# Remodeling an antibody interface with the PLEKHA1 PH domain

The starting design was an antibody Fv, with a heavy chain (HC) and a light chain (LC), modelled against the PH domain of human pleckstrin homology domain-containing family A member 1. Every structure and outcome we will look at was computed, and none was measured in an experiment.

Target: AVIKAGYCVKQGAVMKNWKRRYFQLDENTIGYFKSELEKEPLRVIPLKEVHKVQECKQSDIMMRDNLFEIVTTSRTFYVQADSPEEMHSWIKAVSGAIV

Starting design: VH: QVQLQESGAELVRPGASVKLSCKASGYDFTIYFMNWVKQRPGQGLEWIGNIFPSKGLINYNQKFKDKATLTVDKSSNTAYIQLSSPTSEDSAVYYCTRSSPKEGYWGQGTTLTVSA VL: DIQLTQSPALMSASPGEKVTMTCSASSSVSYMYWYQQKPRSSPKPWIYLTSNLASGVPARFSGSGSGTSYSLTISSMEAEDAATYYCQQRDIDSWTFGGGTKLELK

Numbering runs sequentially along each chain. Antibody residues carry HC or LC, and unprefixed residues belong to the target.

Let's begin with how the Fv sat. In CDR-H1, HC I31 and HC Y32 lay against K48, and HC F33 against P46. From CDR-H2, HC F52, HC K55 and HC L57 covered T29, V44 and P46, with HC K55 forming a salt bridge to D26. HC P101 in CDR-H3 and several light-chain residues surrounded the target's T73–R75 loop, while LC D93 paired with R43.

Each mutant was built from, and compared with, the best design so far, which I'll call the parent sequence.

## LC R90D

LC R90D was strongly disfavored by the calculation. This CDR-L3 arginine had rested against S74, and with aspartate no reliable pose emerged. The substitution reversed the charge and shortened the side chain, and either could have mattered.

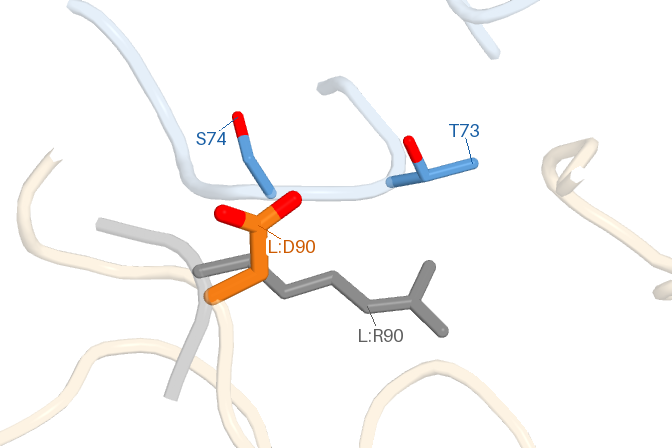
LC R90D beside target T73 and S74, with the old side chain in gray, the new one in orange and target residues in blue. Throughout, dashed lines are the polar contacts of just the one model drawn; some don't hold up in repeat predictions, and the text doesn't count them.

## HC K55L and LC D91N

HC K55L with LC D91N left the prediction essentially unchanged. The leucine gave up the D26 salt bridge and only grazed T29 and V44. The asparagine lost a backbone hydrogen bond to R43 and the contact with R75. Apparently those interactions were dispensable here, though the parent sequence stayed.

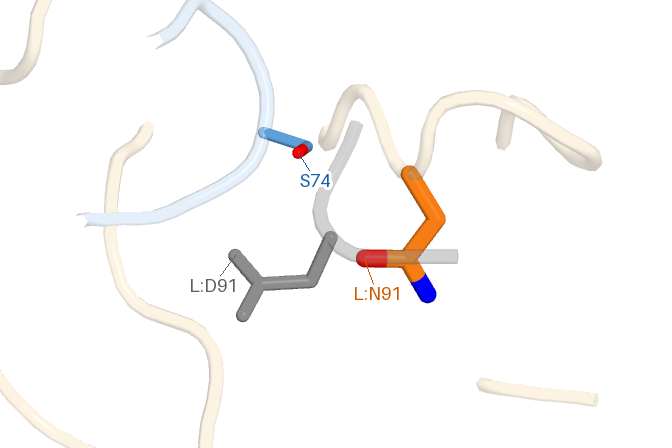
LC D91N near target S74, with the old binder laid onto the new pose.

## LC S30E/Y31F

The CDR-L1 pair LC S30E/Y31F was computed to be favorable and became the parent sequence. Both original residues had leaned on R75. The longer glutamate kept that contact and hydrogen-bonded to the backbone and side chain of T76, while the phenylalanine added V71. A polar group for T76 and a nonpolar ring for the valine made chemical sense, but we can't divide the credit.

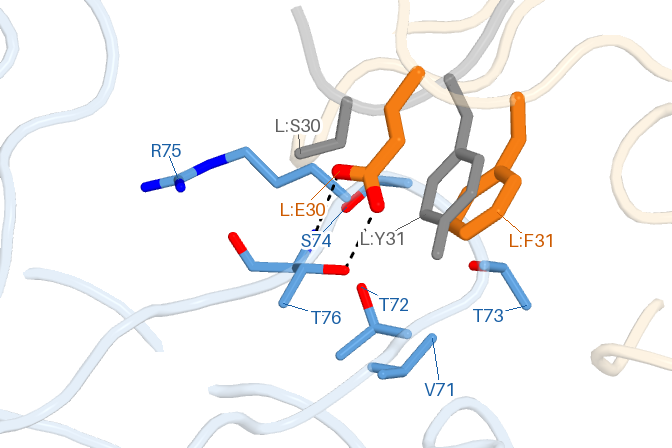
LC S30E/Y31F along target V71 to T76.

## HC I31L/F52S and LC Y33N/D91A

Combining HC I31L/F52S with LC Y33N/D91A was expected to hurt badly, and the model could not place the Fv with confidence. HC I31 had touched N28 and K48, whereas LC D91 only brushed S74. My suspicion falls on the two lost rings: HC F52 had covered T29 and P46, and LC Y33 had hydrogen-bonded to the T73 backbone.

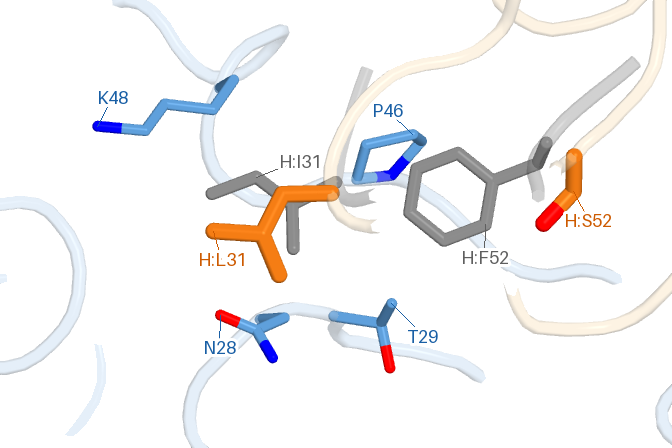
HC I31L/F52S laid onto the earlier pose, with target N28, T29, P46 and K48.

## HC L57V and LC E30R/Y33K/L49F

The calculation also heavily disfavored HC L57V with LC E30R/Y33K/L49F, again giving no dependable pose. HC L57 had scarcely reached V44, and LC L49 had met H51. The other two substitutions replaced hydrogen-bonding partners of T76 and T73 with positive charges, plausibly a poor match for a loop bearing R75.

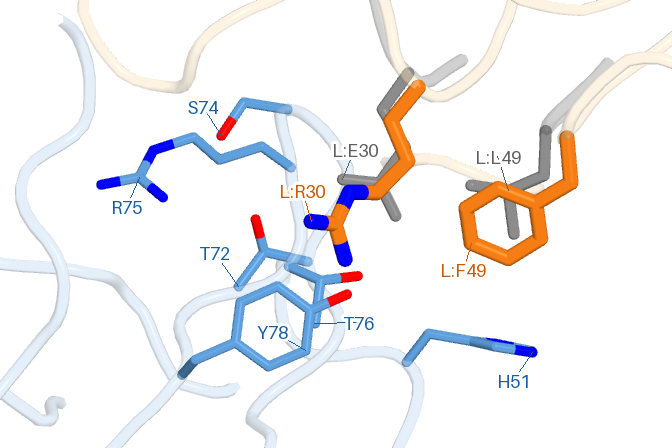
LC E30R/L49F laid onto the earlier pose, near target H51, R75 and T76.

## HC Y32S/S100I/P101Q and LC L49I

HC Y32S/S100I/P101Q plus LC L49I was computed to be very unfavorable. There were gains: HC I100 reached E49, and HC Q101 hydrogen-bonded to the K48 backbone. But the glutamine lost proline's contacts with E49 and H51, the serine abandoned K48, and LC I49 drew back from H51. The lost packing may have outweighed the new bond.

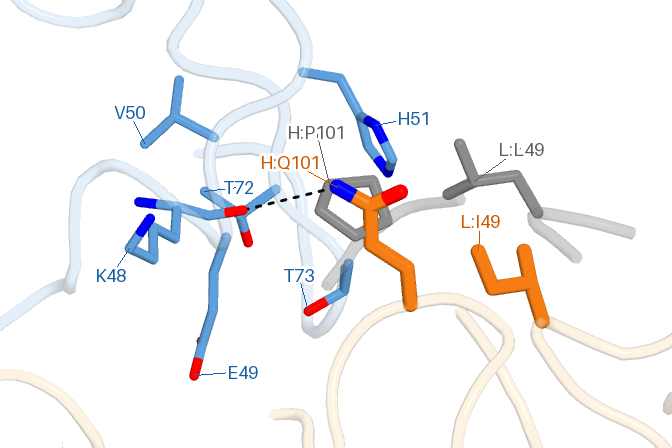
HC P101Q and LC L49I beside target K48, E49, H51 and T73.

## HC K55R and LC F31R/L49F/R90E

HC K55R together with LC F31R/L49F/R90E was expected to hurt severely, and no convincing complex formed. HC K55R preserved the charge facing D26, and LC L49F enlarged the residue beside H51. More suspect were an arginine replacing the ring against V71 and R75, and another acid at LC position 90.

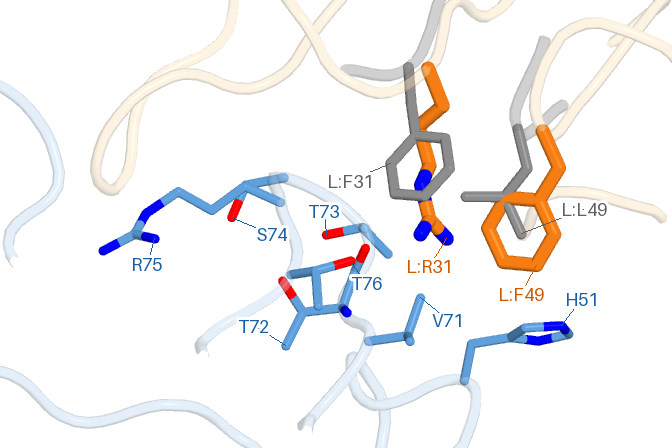
LC F31R/L49F laid onto the earlier pose, near target H51, V71 and R75.

## HC L57F

The single substitution HC L57F was favored by the calculation and carried forward. Leucine had only skimmed V44, but phenylalanine lay across P41, R43 and V44, and HC F52 and HC K55 also gained contact with V44. The broad ring probably covered a stretch of strand that leucine had left exposed.

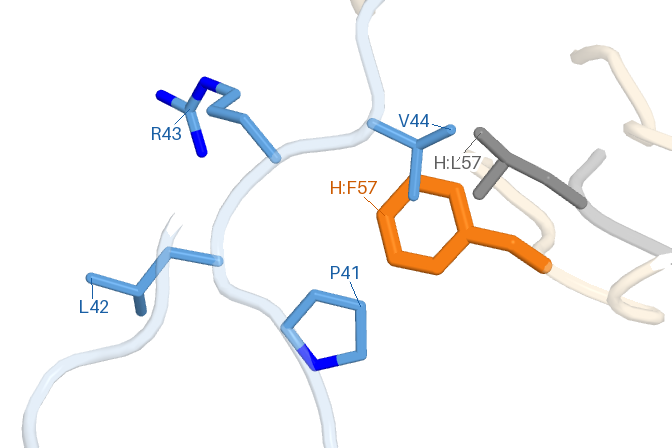
HC L57F beside target P41, L42, R43 and V44.

## HC S99N and LC R90K

HC S99N with LC R90K was computed to be neutral and was not kept. Serine had hardly touched E49, while asparagine packed against it and hydrogen-bonded to T73. The lysine, like arginine, remained at the edge of S74. Meanwhile HC F57 lost R43, perhaps offsetting the gains.

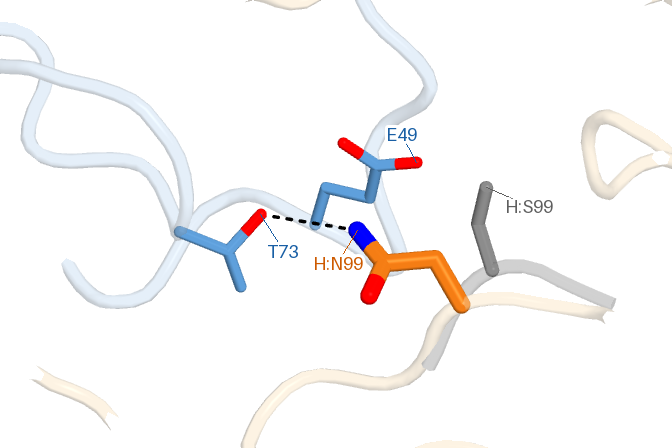
HC S99N with target E49 and T73.

## HC S99Y

HC S99Y was likewise expected neither to help nor to hurt, so the parent sequence stood. Tyrosine reached T73, and LC R90 gained a salt bridge to E49 and a hydrogen bond to T73. The contacts don't explain why this brought no benefit.

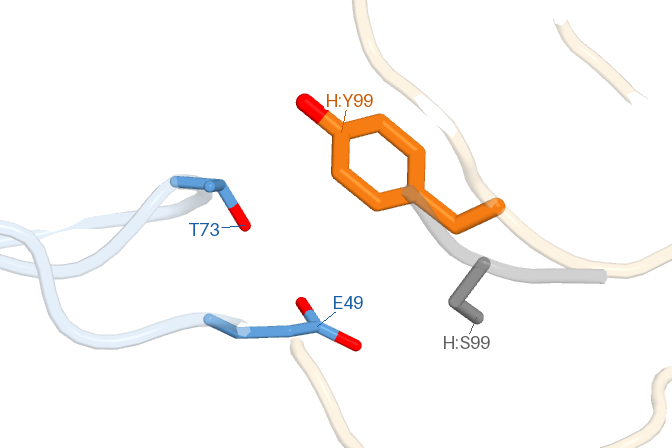
HC S99Y with target E49 and T73.

## HC F33I

The calculation was indifferent to HC F33I, which was set aside. Isoleucine retained P46 and added E49, although neighboring CDR-H2 residues lost contacts with V44 and P41. Hydrophobic bulk seemed sufficient here, with or without a ring.

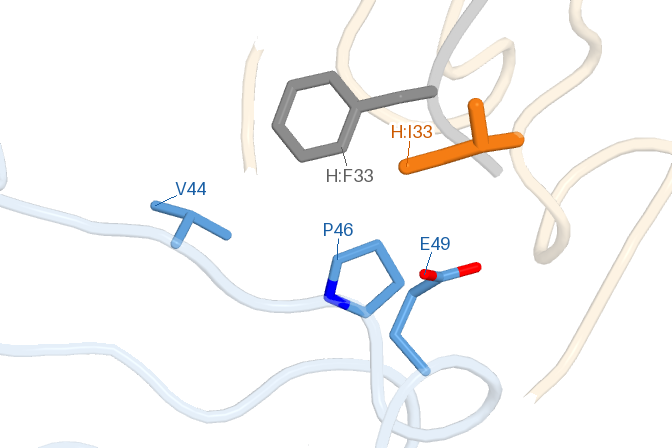
HC F33I near target V44, P46 and E49.

## HC K55Y and LC L49F

HC K55Y with LC L49F was computed to be unfavorable. Tyrosine traded the D26 salt bridge for hydrogen bonds to D26 and T29. Phenylalanine added H51 to its T73 contact, while LC F31 lost T73 and S74. Since losing that salt bridge had been tolerated earlier, the added bulk at either site may have been the problem.

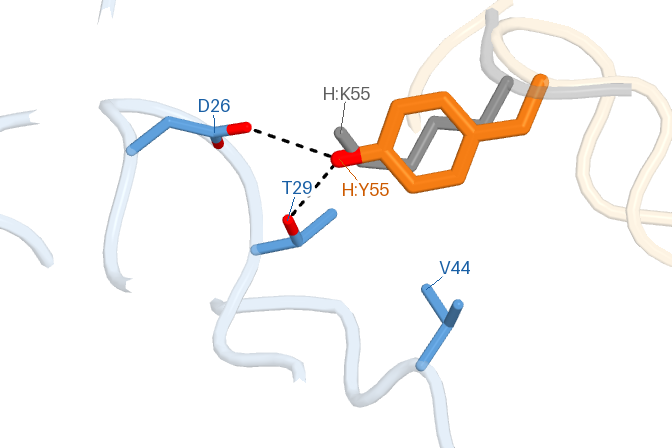
HC K55Y with target D26, T29 and V44.

## HC S99N/P101L

In CDR-H3, HC S99N/P101L was expected to help, giving us a new parent sequence. The asparagine, like serine, only brushed E49. Proline had touched T73; leucine kept that contact, added H51 and made a backbone-to-backbone hydrogen bond with K48. Unlike proline, leucine has an amide hydrogen to donate. That suggests it was the main contributor, though it was never tried alone.

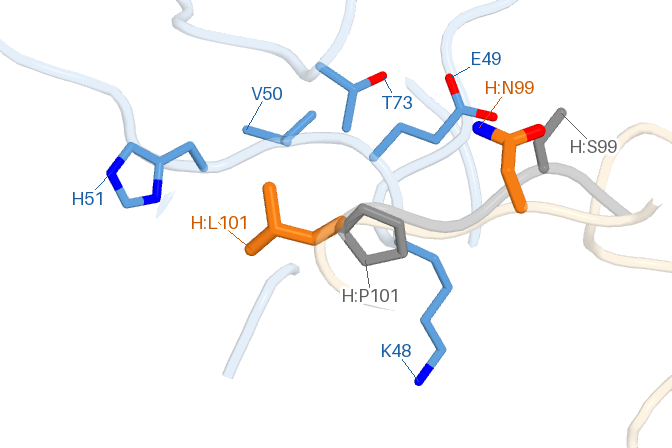
HC S99N/P101L beside target K48, E49, H51 and T73.

## LC R90S

LC R90S made no appreciable computed difference and was not adopted. Arginine's packing on S74 gave way to glancing contacts with T73 and S74. So neither length nor positive charge seemed necessary, which pointed to the negative charge as aspartate's earlier liability.

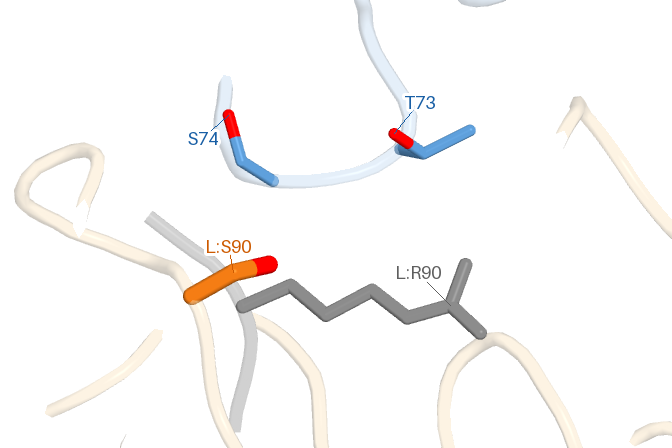
LC R90S near target T73 and S74.

## HC L101F and LC R90E

HC L101F with LC R90E was sharply disfavored by the calculation. Phenylalanine kept H51 and T73 but lost the backbone bond to K48. Glutamate still met S74 and hydrogen-bonded to T73, yet sat close to the like-charged E49. Repulsion there would fit all three mutants with an acid at this position, although the ring may have shared the blame.

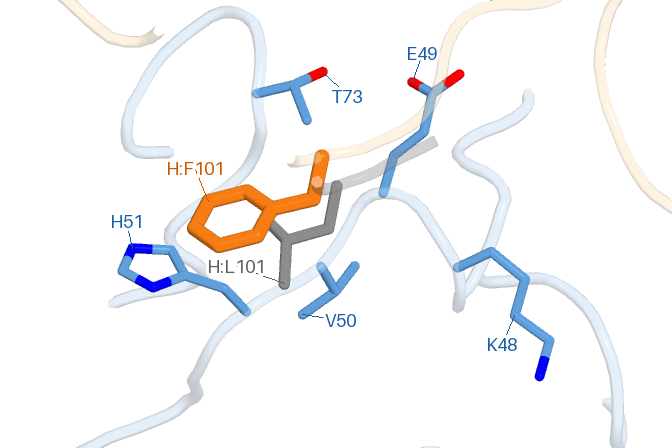
HC L101F with target K48, H51 and T73.

## HC F57L/N99Y/L101A and LC R90S

HC F57L/N99Y/L101A with LC R90S was computed to be highly unfavorable. HC L57 retreated from the P41–V44 stretch to V44 alone, and HC A101 lost the K48 bond and most of its packing. HC Y99 touched T73, while LC S90 made only faint contacts. Those last two residues had each been tolerated alone, implicating the two shrunken hydrophobic side chains.

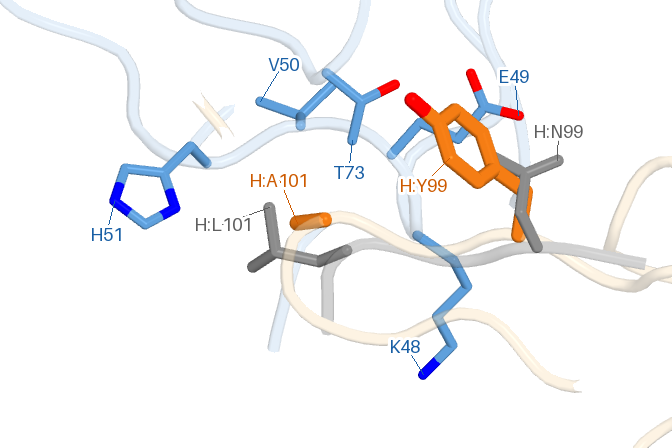
HC N99Y/L101A near target K48, E49, H51 and T73.

## HC F52Y/G104Y and LC E30N/R90S

The calculation favored HC F52Y/G104Y with LC E30N/R90S, and all four were kept. HC Y52 held T29 and P46 but released V44, and HC Y104, like the glycine, made no stable target contact. The larger change lay around the target loop. Where glutamate had hydrogen-bonded only to T76, LC N30 bonded to T76 and the backbones of T72, S74 and R75. LC S90 replaced simple packing on S74 with hydrogen bonds to T73 and S74. Short polar residues may have let the loop nestle differently, but serine alone had been neutral, so the gain belonged to the combination.

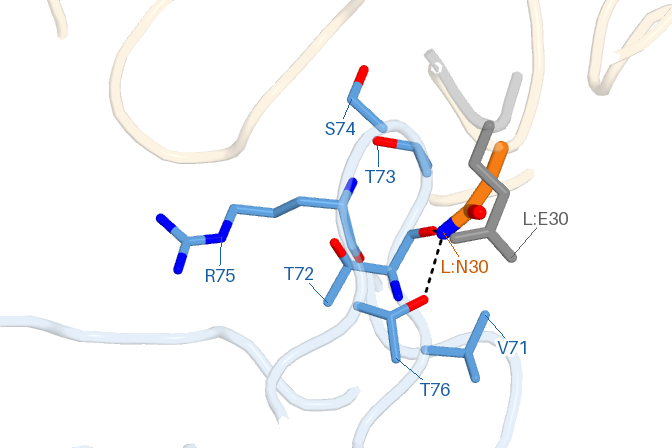
LC E30N along target V71 to T76, with the old binder laid onto the new pose.

## The resulting design

That mutant was the best overall, computed to be far more favorable than the start, with a confidently predicted interface. It carried HC F52Y/L57F/S99N/P101L/G104Y and LC S30N/Y31F/R90S.

Final design: VH: QVQLQESGAELVRPGASVKLSCKASGYDFTIYFMNWVKQRPGQGLEWIGNIYPSKGFINYNQKFKDKATLTVDKSSNTAYIQLSSPTSEDSAVYYCTRNSLKEYYWGQGTTLTVSA VL: DIQLTQSPALMSASPGEKVTMTCSASSSVNFMYWYQQKPRSSPKPWIYLTSNLASGVPARFSGSGSGTSYSLTISSMEAEDAATYYCQQSDIDSWTFGGGTKLELK

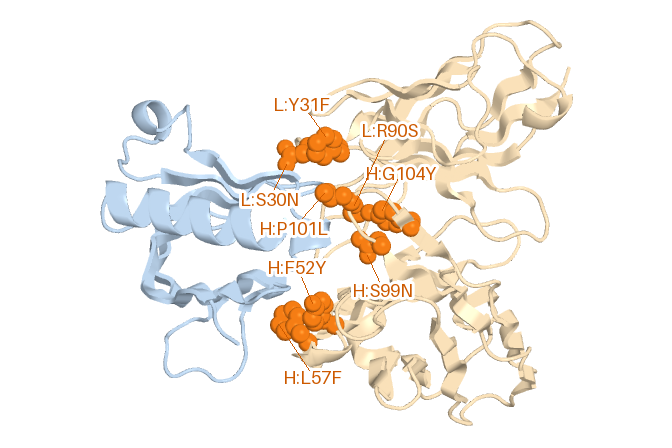
The whole final complex, with the target in pale blue, the binder in pale orange and side chains that differ from the start as orange spheres.

## What this target wants

So what did the predictions favor? Over P41–P46, they favored hydrophobic cover, most clearly phenylalanine at HC 57, supported by an aromatic at HC 52 and a bulky nonpolar residue at HC 33. Along K48–H51, they favored leucine at HC 101, combining packing with a backbone hydrogen bond. Around T72–T76, the preferred arrangement had small polar residues at LC 30 and LC 90, with rings at LC 31 and LC 33. Salt bridges from HC K55 to D26 and LC D93 to R43 remained, though the first appeared dispensable and the second was never probed.

The clearest thing to avoid was an acid at LC 90, near E49. The predictions also went against combinations that put positive charge into CDR-L1, stripped interface aromatics or placed phenylalanine at LC 49, although none of those changes was tested alone.